The target is the bacterial ribosome hibernation promoting factor.

Target sequence: MQITITGHKIDITPALRKYTEEKVAKVKRYLNATISAHVVLKVEKLSHIAEVTIHANNVDLHGVEKTGNLYAAIDNVMDKIDRQAKKHKGKIQTKRKGAKSASDS

Starting nanobody, numbered sequentially along the chain: EVQLVESGGGLVQPGGSLRLSCAASDYISSFFMTGWYRQAPGKGREFVAAIFSTGSTVYADSVKGRFTISRDNSKNTVYLQMNSLRAEDTAVYYCAAEKDPPVNGGYWGQGTQVTVSS

A model of the two together, with the target as the first chain:
């Protein structure tokens, strides 16, 4: 799985990159053939925002979280993604959780 | 001002163990990340391990399963337990801390030497 992490007005430090990569990589436990993950981390005023999009065969997962600190935003968004992935695995059928346009930026 | 002081480095034989300590001048809980980097001669700085304010930990692939990072807030200290040491673990080990969000690096200690040699 290819993981791309983009920062807007923040540094993607080695610790932050590793933290994010490990959180994102755990989704593979529920999905076969994960292709790519795109992570956008940014700060807007007092909000820290984490947005994650994961592309896999026959399913796309997406989440956005805003919090008062960046690591909490990452944790929260990955909890959402993880729940989507678990539901997909649990159904096994071809029920797709296609890319939902949930960004309310 | 944040000051980080490493200790516990030394000379050890392959297969041996060391425990590094990083004592902070401010409460360690004021950081969202505290961790360890290392730099071997002729190489760039390399991430080793981090512990986050949430209690989560991450490790570089080269040390996973051999090193364990931990935190004791009552002693304001972060530890790196290094087991099954190898010659390639020889480096200066630096404690680092980052605030949320990380901007323009962070806070660094002066380093402690770890040498793994027969």
């Amino acid at each position: 799985m290819q993981i791309t992490i983009t920062g807007h007005k923040i540094d993607i430090t080695p610790a932050l990159r590793k933290y994010t990569e490990e959180k994102v990589a755990k989704v593979k436990r529920y999905l076969n053939a994960t292709i790519s993950a795109h992570v956008v981390l940014k700060v807007e005023k007092l909000s820290h925002i984490a947005e994650v999009t994961i592309h896999a065969n026959n399913v796309d997962l997406h989440g956005v979280e805003k919090t008062g600190n960046l690591y909490a935003a990452i944790d929260n968004v990955m909890d959402k993604i993880d729940r989507q992935a678990k539901k997909h695995k649990g159904k096994i059928q071809t029920k797709r959780k296609g890319a939902k346009s949930a960004s309310d930026s | 001002e944040v000051q980080l002081v490493e200790s516990g480095g030394g000379l050890v034989q392959p297969g041996g163990s060391l425990r590094l300590s990083c004592a902070a001048s401010d409460y360690i809980s004021s950081f969202f990340m505290t961790g360890w980097y290392r730099q071997a001669p002729g190489k760039g700085r390399e991430f080793v391990a981090a512990i986050f304010s949430t209690g989560s930990t991450v490790y570089a692939d080269s040390v996973k399963g051999r090193f364990t990072i931990s935190r004791d807030n009552s002693k304001n200290t972060v530890y790196l337990q290094m087991n099954s040491l190898r010659a390639e673990d020889t480096a200066v080990y630096y404690c680092a801390a980052e605030k949320d969000p990380p901007v323009n690096g962070g806070y660094w200690g002066q380093g402690t030497q770890v040498t793994v040699s027969s």

All structures and binding outcomes here are computed predictions rather than measurements.

## Trial 1: E98T

Swapping E98T in the binder's CDR3 puts the design far behind the starting reference in the prediction. E98 hydrogen-bonds to and rests against target T13, whereas the variant cannot be placed reliably on the target. Threonine may lack the reach or charge this position needs.

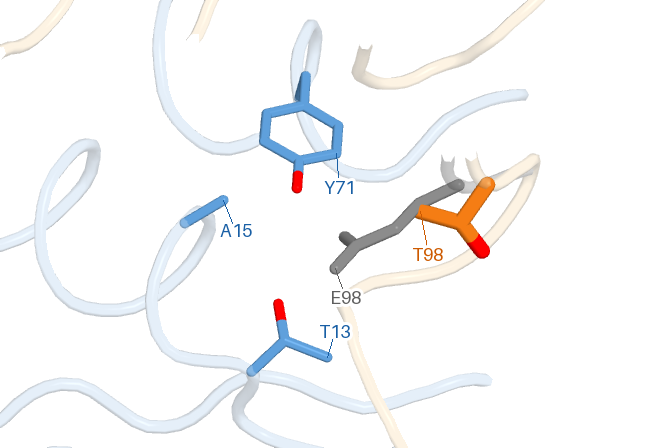
E98T overlaid on the reference pose, with the old side chain gray, the new one orange, and target T13, A15 and Y71 blue. Throughout, dashed lines are the polar contacts of just the one model drawn; a bond that most other predictions lack is treated as absent in the text.

## Trial 2: T54S

With T54S in CDR2, predicted binding is essentially unchanged. Neither side chain keeps hold of the target in this pose, which probably explains why losing a methyl group matters little. The reference keeps T54.

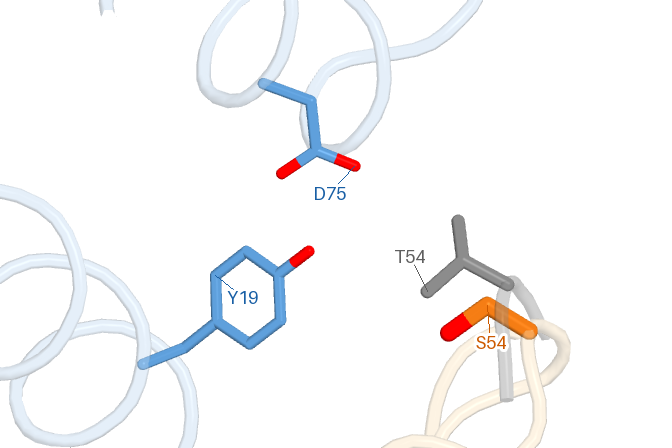
T54S with target Y19 and D75.

## Trial 3: N104L and G106L

The CDR3 swaps N104L and G106L come out far ahead in the prediction and form the new reference. Neither leucine makes a lasting contact, and the backbone hydrogen bond from position 104 to target D11 disappears. Binder E98 leaves target T13, and binder D100 leaves target N69.

Meanwhile CDR2 engages: S53 hydrogen-bonds to target N69, while T54 bonds to target Y19 and leans on A72. The benefit seems indirect, perhaps from a reshaped CDR3 that reseats the binder, and neither swap can be credited alone.

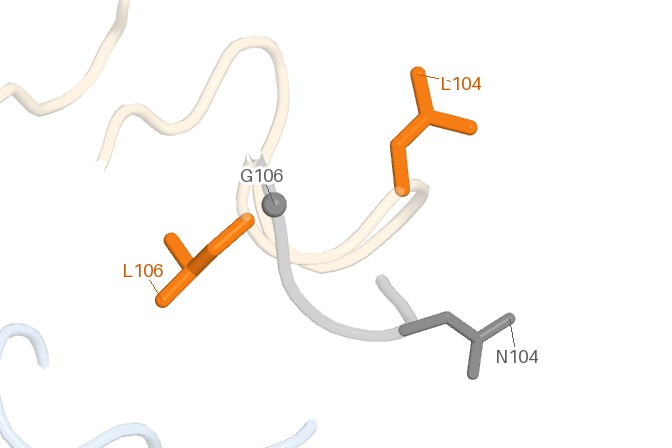
N104L and G106L, with the old binder overlaid on the new pose and no target residue near enough to draw.

## Trial 4: Y59Q and E98D

Combining Y59Q in CDR2 with E98D gives a design predicted to bind far worse. Position 59 only grazes the target before and after, and D98 keeps the hydrogen bond that E98 now makes to target Y71. The losses lie elsewhere: binder F47 leaves target K18, binder S56 loses its hydrogen bond to K23, and binder K64 its salt bridge to E22. The shorter acid may pull the binder out of position, though Y59Q could also be responsible.

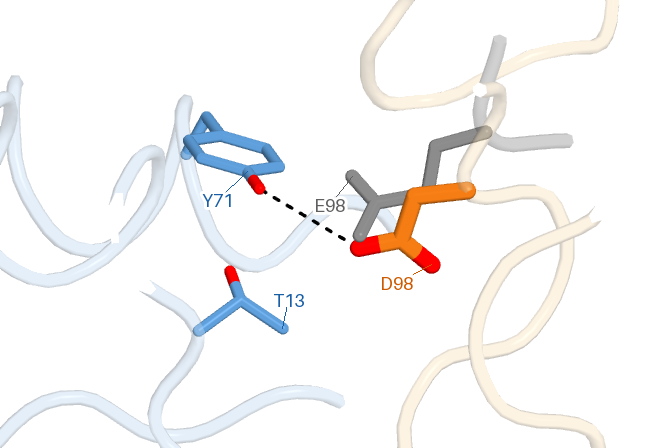
E98D with target T13 and Y71.

## Trial 5: F32M and F52D

F32M in CDR1 and F52D in CDR2 fall far behind in the prediction. Binder F32 lies against target N69 and Y71, and binder F52 covers A15, Y19 and Y71. The variant has no dependable pose. Putting a charge on that largely nonpolar patch is a plausible cause, but both rings go at once.

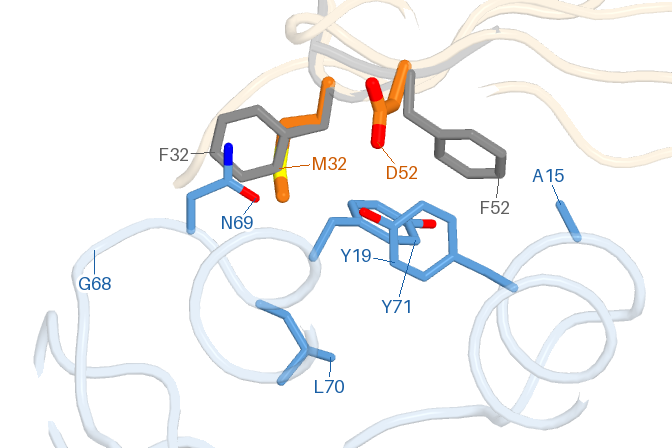
F32M and F52D overlaid on the reference pose, with target A15, Y19, N69 and Y71.

## Trial 6: S56T

The CDR2 swap S56T comes out level in the prediction. Threonine keeps serine's contact with target Y19 and its hydrogen bond to K23, and also nestles against K23. Either small hydroxyl side chain appears to serve, and S56 stays.

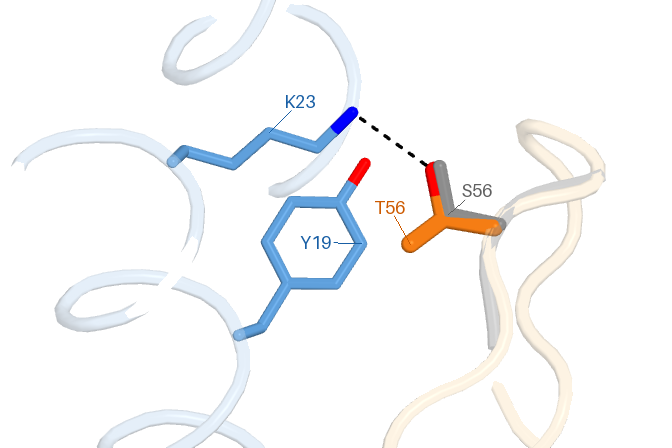
S56T with target Y19 and K23.

## Trial 7: F32L

F32L is predicted to bind better and joins the reference. Leucine stays against target Y71 but gives up phenylalanine's contact with N69. A smaller hydrophobic group may fit more comfortably, although the contacts alone do not explain the gain.

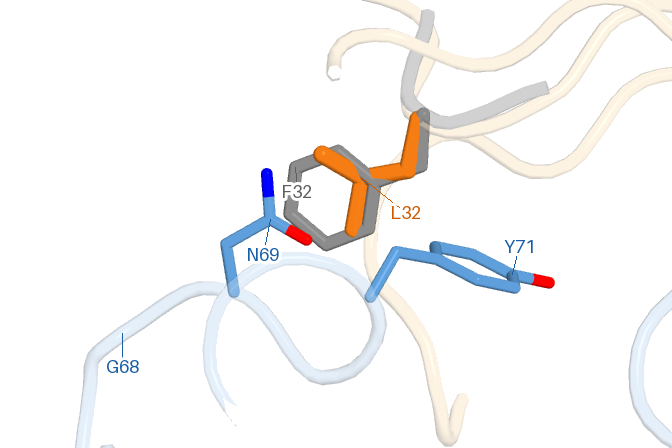
F32L with target G68, N69 and Y71.

## Trial 8: T34V, D100F and P102G

T34V in CDR1, together with D100F and P102G in CDR3, comes out ahead in the prediction, and all three are carried forward. Positions 34 and 100 have no persistent target contact before or after. Binder P102 rests on target H48, whereas glycine only brushes I10, D11 and T13.

Binder L32 now reaches target N69, and binder P101 gains contact with L70. A more flexible loop might let P101 settle better, but the swaps' separate effects are unknown.

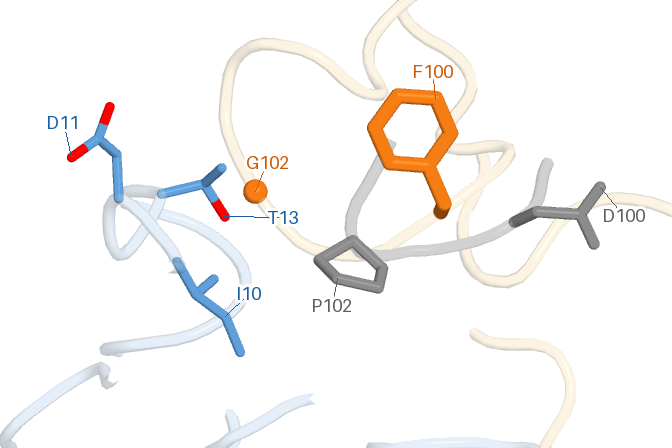
P102G and D100F, with the old binder overlaid on the new pose beside target I10, D11 and T13.

## Trial 9: V58H, P101N and L106S

Predicted binding is far worse with V58H in CDR2 plus P101N and L106S in CDR3. In the reference, V58 sits against target K18, Y19 and E22, P101 fits among target I10, V43, H48 and L70, and L106 skims target T13. No convincing complex emerges for the variant. Each swap makes a nonpolar position polar, so lost hydrophobic contact is a reasonable suspect.

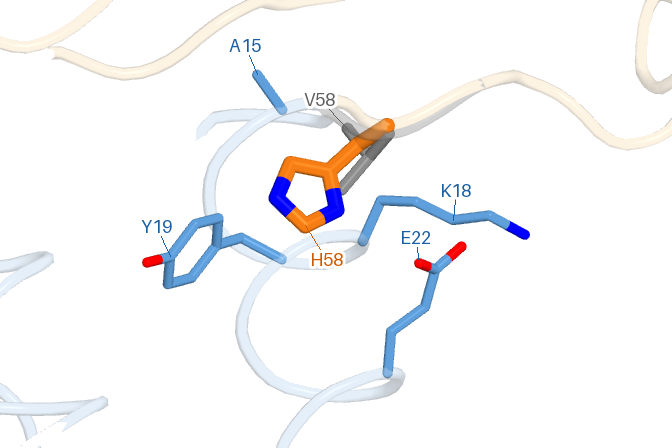
V58H overlaid on the reference pose, with target K18, Y19 and E22.

## Trial 10: L32F, T54S and P101I

The set L32F, T54S and P101I lands far behind in the prediction. Its pose is too uncertain to read contacts from. The swaps alter the binder's leucine against target N69 and Y71, its threonine at Y19, Y71 and A72, and its proline in the patch around V43. Reversing trial 7 may contribute, and T54S need not be harmless now that this position touches the target.

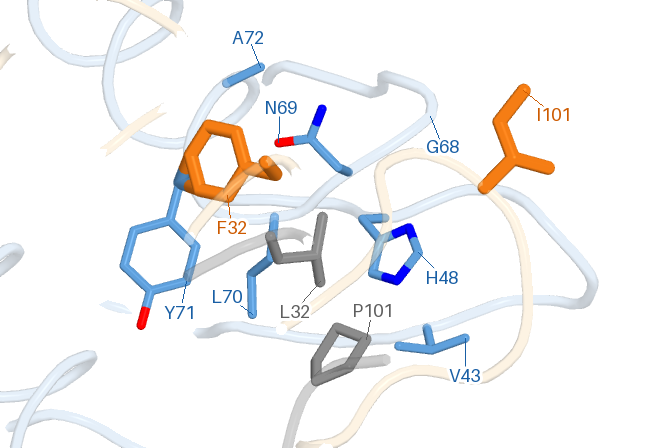
L32F and P101I with target V43, H48, N69, L70 and Y71.

## Trial 11: T54D

On its own, T54D is predicted to bind far worse. Threonine offers a hydroxyl to target Y19 and nonpolar surface to Y71 and A72; with aspartate, the binder finds no reliable placement. A carboxylate probably suits that surface poorly and may be repelled by nearby target D75.

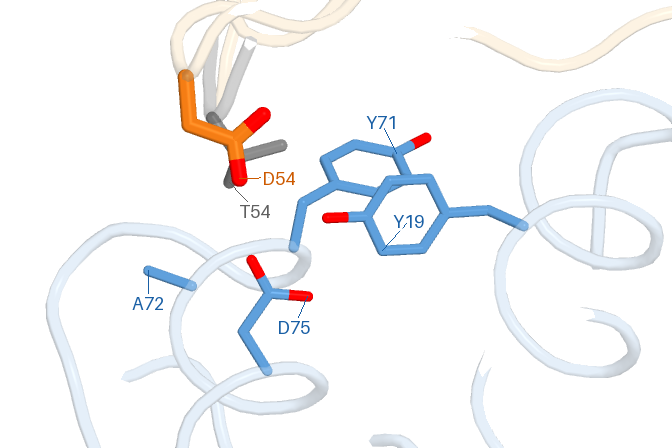
T54D overlaid on the reference pose, with target Y19, Y71, A72 and D75.

## Trial 12: T54S and P101V

Pairing T54S with P101V leaves the design far behind in the prediction. Binder S54 only grazes target Y19 and D75, V101 loses proline's hold on the target, and S56 lets go of Y19 and K23. Binder F100 moves onto target V43 and H48, and binder E98 bonds to T13 again, without making up the loss. Valine is hydrophobic but lacks proline's backbone constraint, which may matter, as may threonine's missing methyl.

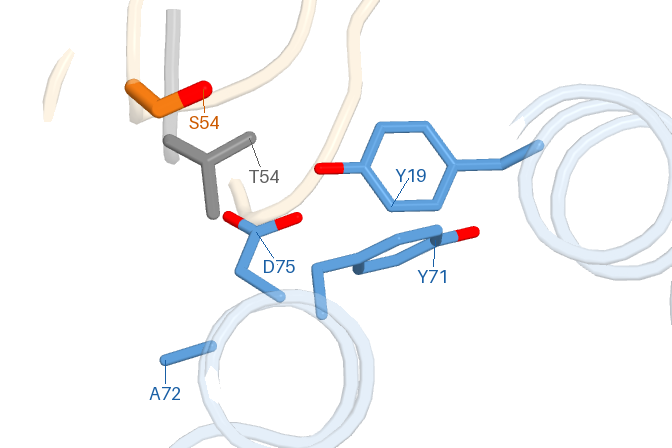
T54S with target Y19, Y71, A72 and D75.

## Trial 13: E98F and G102R

The prediction places E98F with G102R far behind the reference. Binder E98 both touches and hydrogen-bonds to target Y71, while G102 passes lightly by target I10, D11 and T13. The variant yields no trustworthy pose. Phenylalanine cannot make that side-chain bond, and arginine adds bulk and restricts the backbone, so either could be the cause.

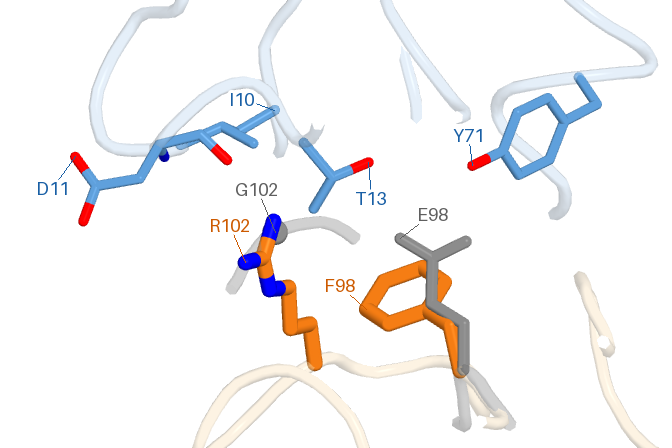
E98F and G102R overlaid on the reference pose, with target I10, D11, T13 and Y71.

## Trial 14: F52R

F52R is predicted to bind far worse. Arginine still lies against target Y19 and Y71, and even adds a hydrogen bond to Y19 and a salt bridge to D75. However, it abandons target A15, while binder S53 and T54 lose their hydrogen bonds to N69 and Y19. The phenyl ring seems to seat the surrounding loop in a way the new polar contacts cannot replace.

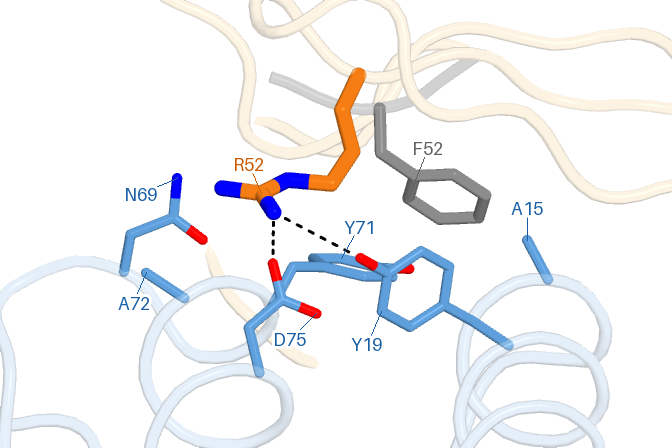
F52R with target A15, Y19, Y71 and D75.

## Trial 15: S53R, T54N and G102D

Together, S53R, T54N and G102D come out far behind in the prediction. Binder R53 loses serine's bond to target N69. Binder N54 bonds to target Y19 and D75 but no longer rests on Y71 and A72, and binder D102 merely skims H48.

Binder S56 also leaves target Y19 and K23, and P101 trades target L70 for N69 and a backbone bond to H48. Added hydrogen bonds apparently do not repay the disturbed fit.

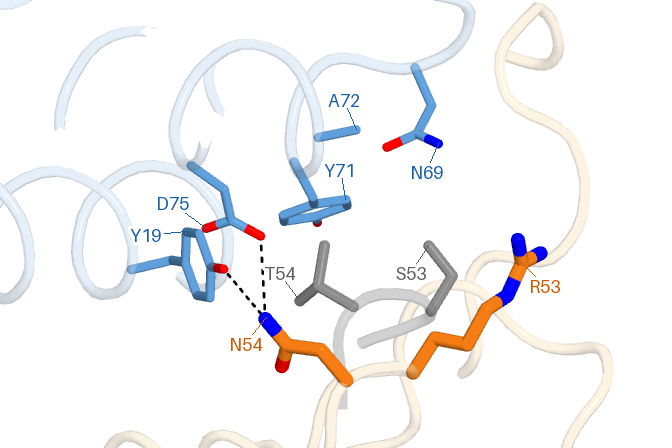
T54N and S53R with target Y19, N69, Y71, A72 and D75.

## Trial 16: F52S and S53Q

A design carrying F52S and S53Q is predicted to bind far worse. Binder Q53 preserves the hydrogen bond to target N69, but S52 scarcely reaches Y19 and Y71. Binder M33 gains contact with those tyrosines, while T54 loses its hold on target Y19, Y71 and A72. Removing the ring is the likelier cause, given trial 14, though it is not isolated here.

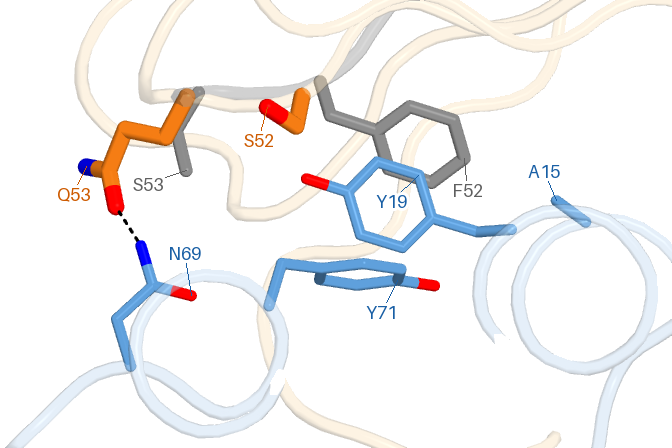
F52S and S53Q with target A15, Y19, N69 and Y71.

## Trial 17: T54R and V58T

T54R with V58T comes out behind in the prediction. Binder R54 keeps target A72 and forms a salt bridge with D75, at the expense of Y19 and Y71. Binder T58 keeps target K18 and hydrogen-bonds to E22, but leaves Y19. Binder S56 also loses Y19 and K23, so a loosened CDR2 grip around Y19 may explain the decline.

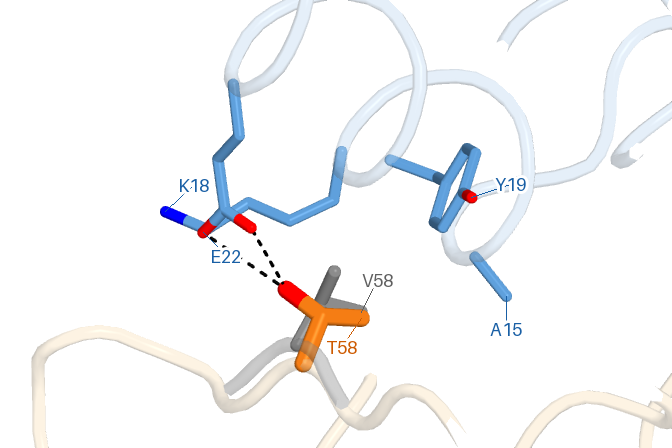
V58T with target K18, Y19 and E22.

## Trial 18: P101F

Predicted binding is worse with P101F. Phenylalanine retains target H48 and L70 but loses I10 and V43, and a new contact between binder M33 and target Y71 does not compensate. Proline's compact, rigid ring appears to match this patch better.

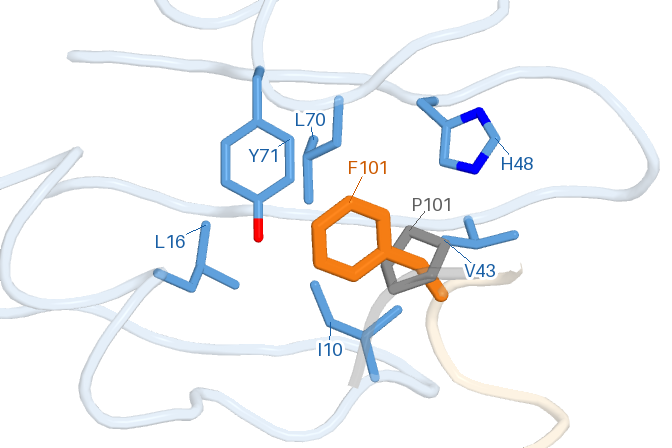
P101F with target I10, V43, H48 and L70.

## Trial 19: A50V

The small CDR2 swap A50V drops far behind in the prediction. Both side chains only brush target A15, yet binder Y37 loses target P14 and binder V58 loses E22. The branched side chain may crowd its neighbours, but its own contacts do not explain so large an effect.

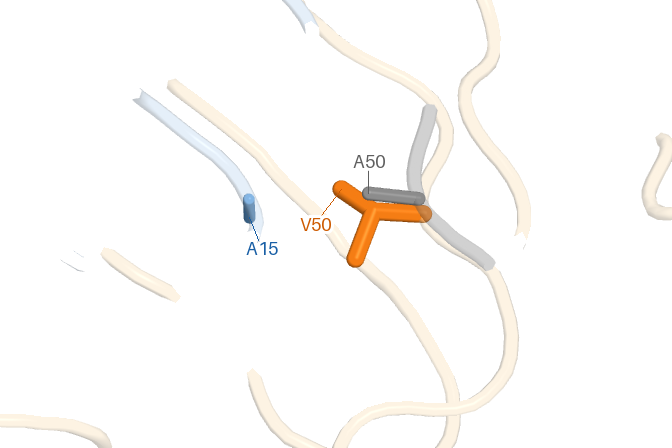
A50V with target A15.

## What the target favors

The best design is the reference from trial 8, carrying F32L, T34V, D100F, P102G, N104L and G106L. It is predicted to bind far better than the start, with a confidently modelled interface.

Final sequence: EVQLVESGGGLVQPGGSLRLSCAASDYISSFLMVGWYRQAPGKGREFVAAIFSTGSTVYADSVKGRFTISRDNSKNTVYLQMNSLRAEDTAVYYCAAEKFPGVLGLYWGQGTQVTVSS

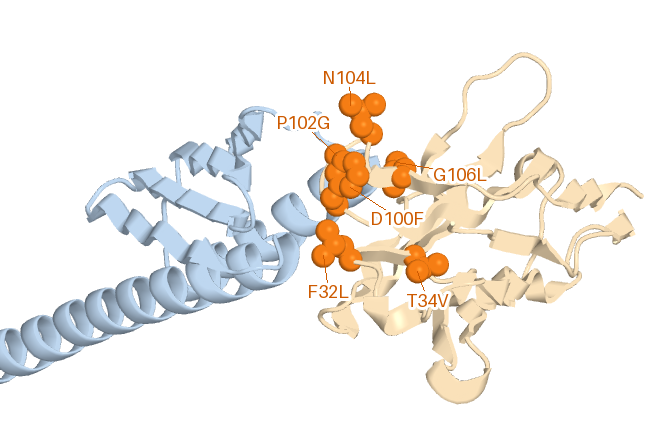
The final complex, with the target pale blue, the binder pale orange and side chains changed from the start as orange spheres.

The predictions favor nonpolar cover for target A15, Y19 and Y71, supplied by the binder's phenylalanine at 52 and supported by leucine at 32 and valine at 58. Around this core they favor small hydroxyl side chains: S53 for target N69, T54 for Y19, and serine or threonine at 56 for K23. Binder E98 bonds to target Y71, and every variant replacing it falls far behind.

In CDR3, proline at 101 is the favored match for target I10, V43, H48 and L70, with binder V103 against D11. In the framework, Y37 and F47 cover target P14, while D61 and K64 pair with target K18 and E22.

The predictions disfavor extra bulk at binder position 50, charge at 52, an acid at 54, and trading the snug CDR2 fit for polar bonds to target D75. They also favor attention to residues with little direct contact, since the largest predicted gain comes from the leucine pair at 104 and 106.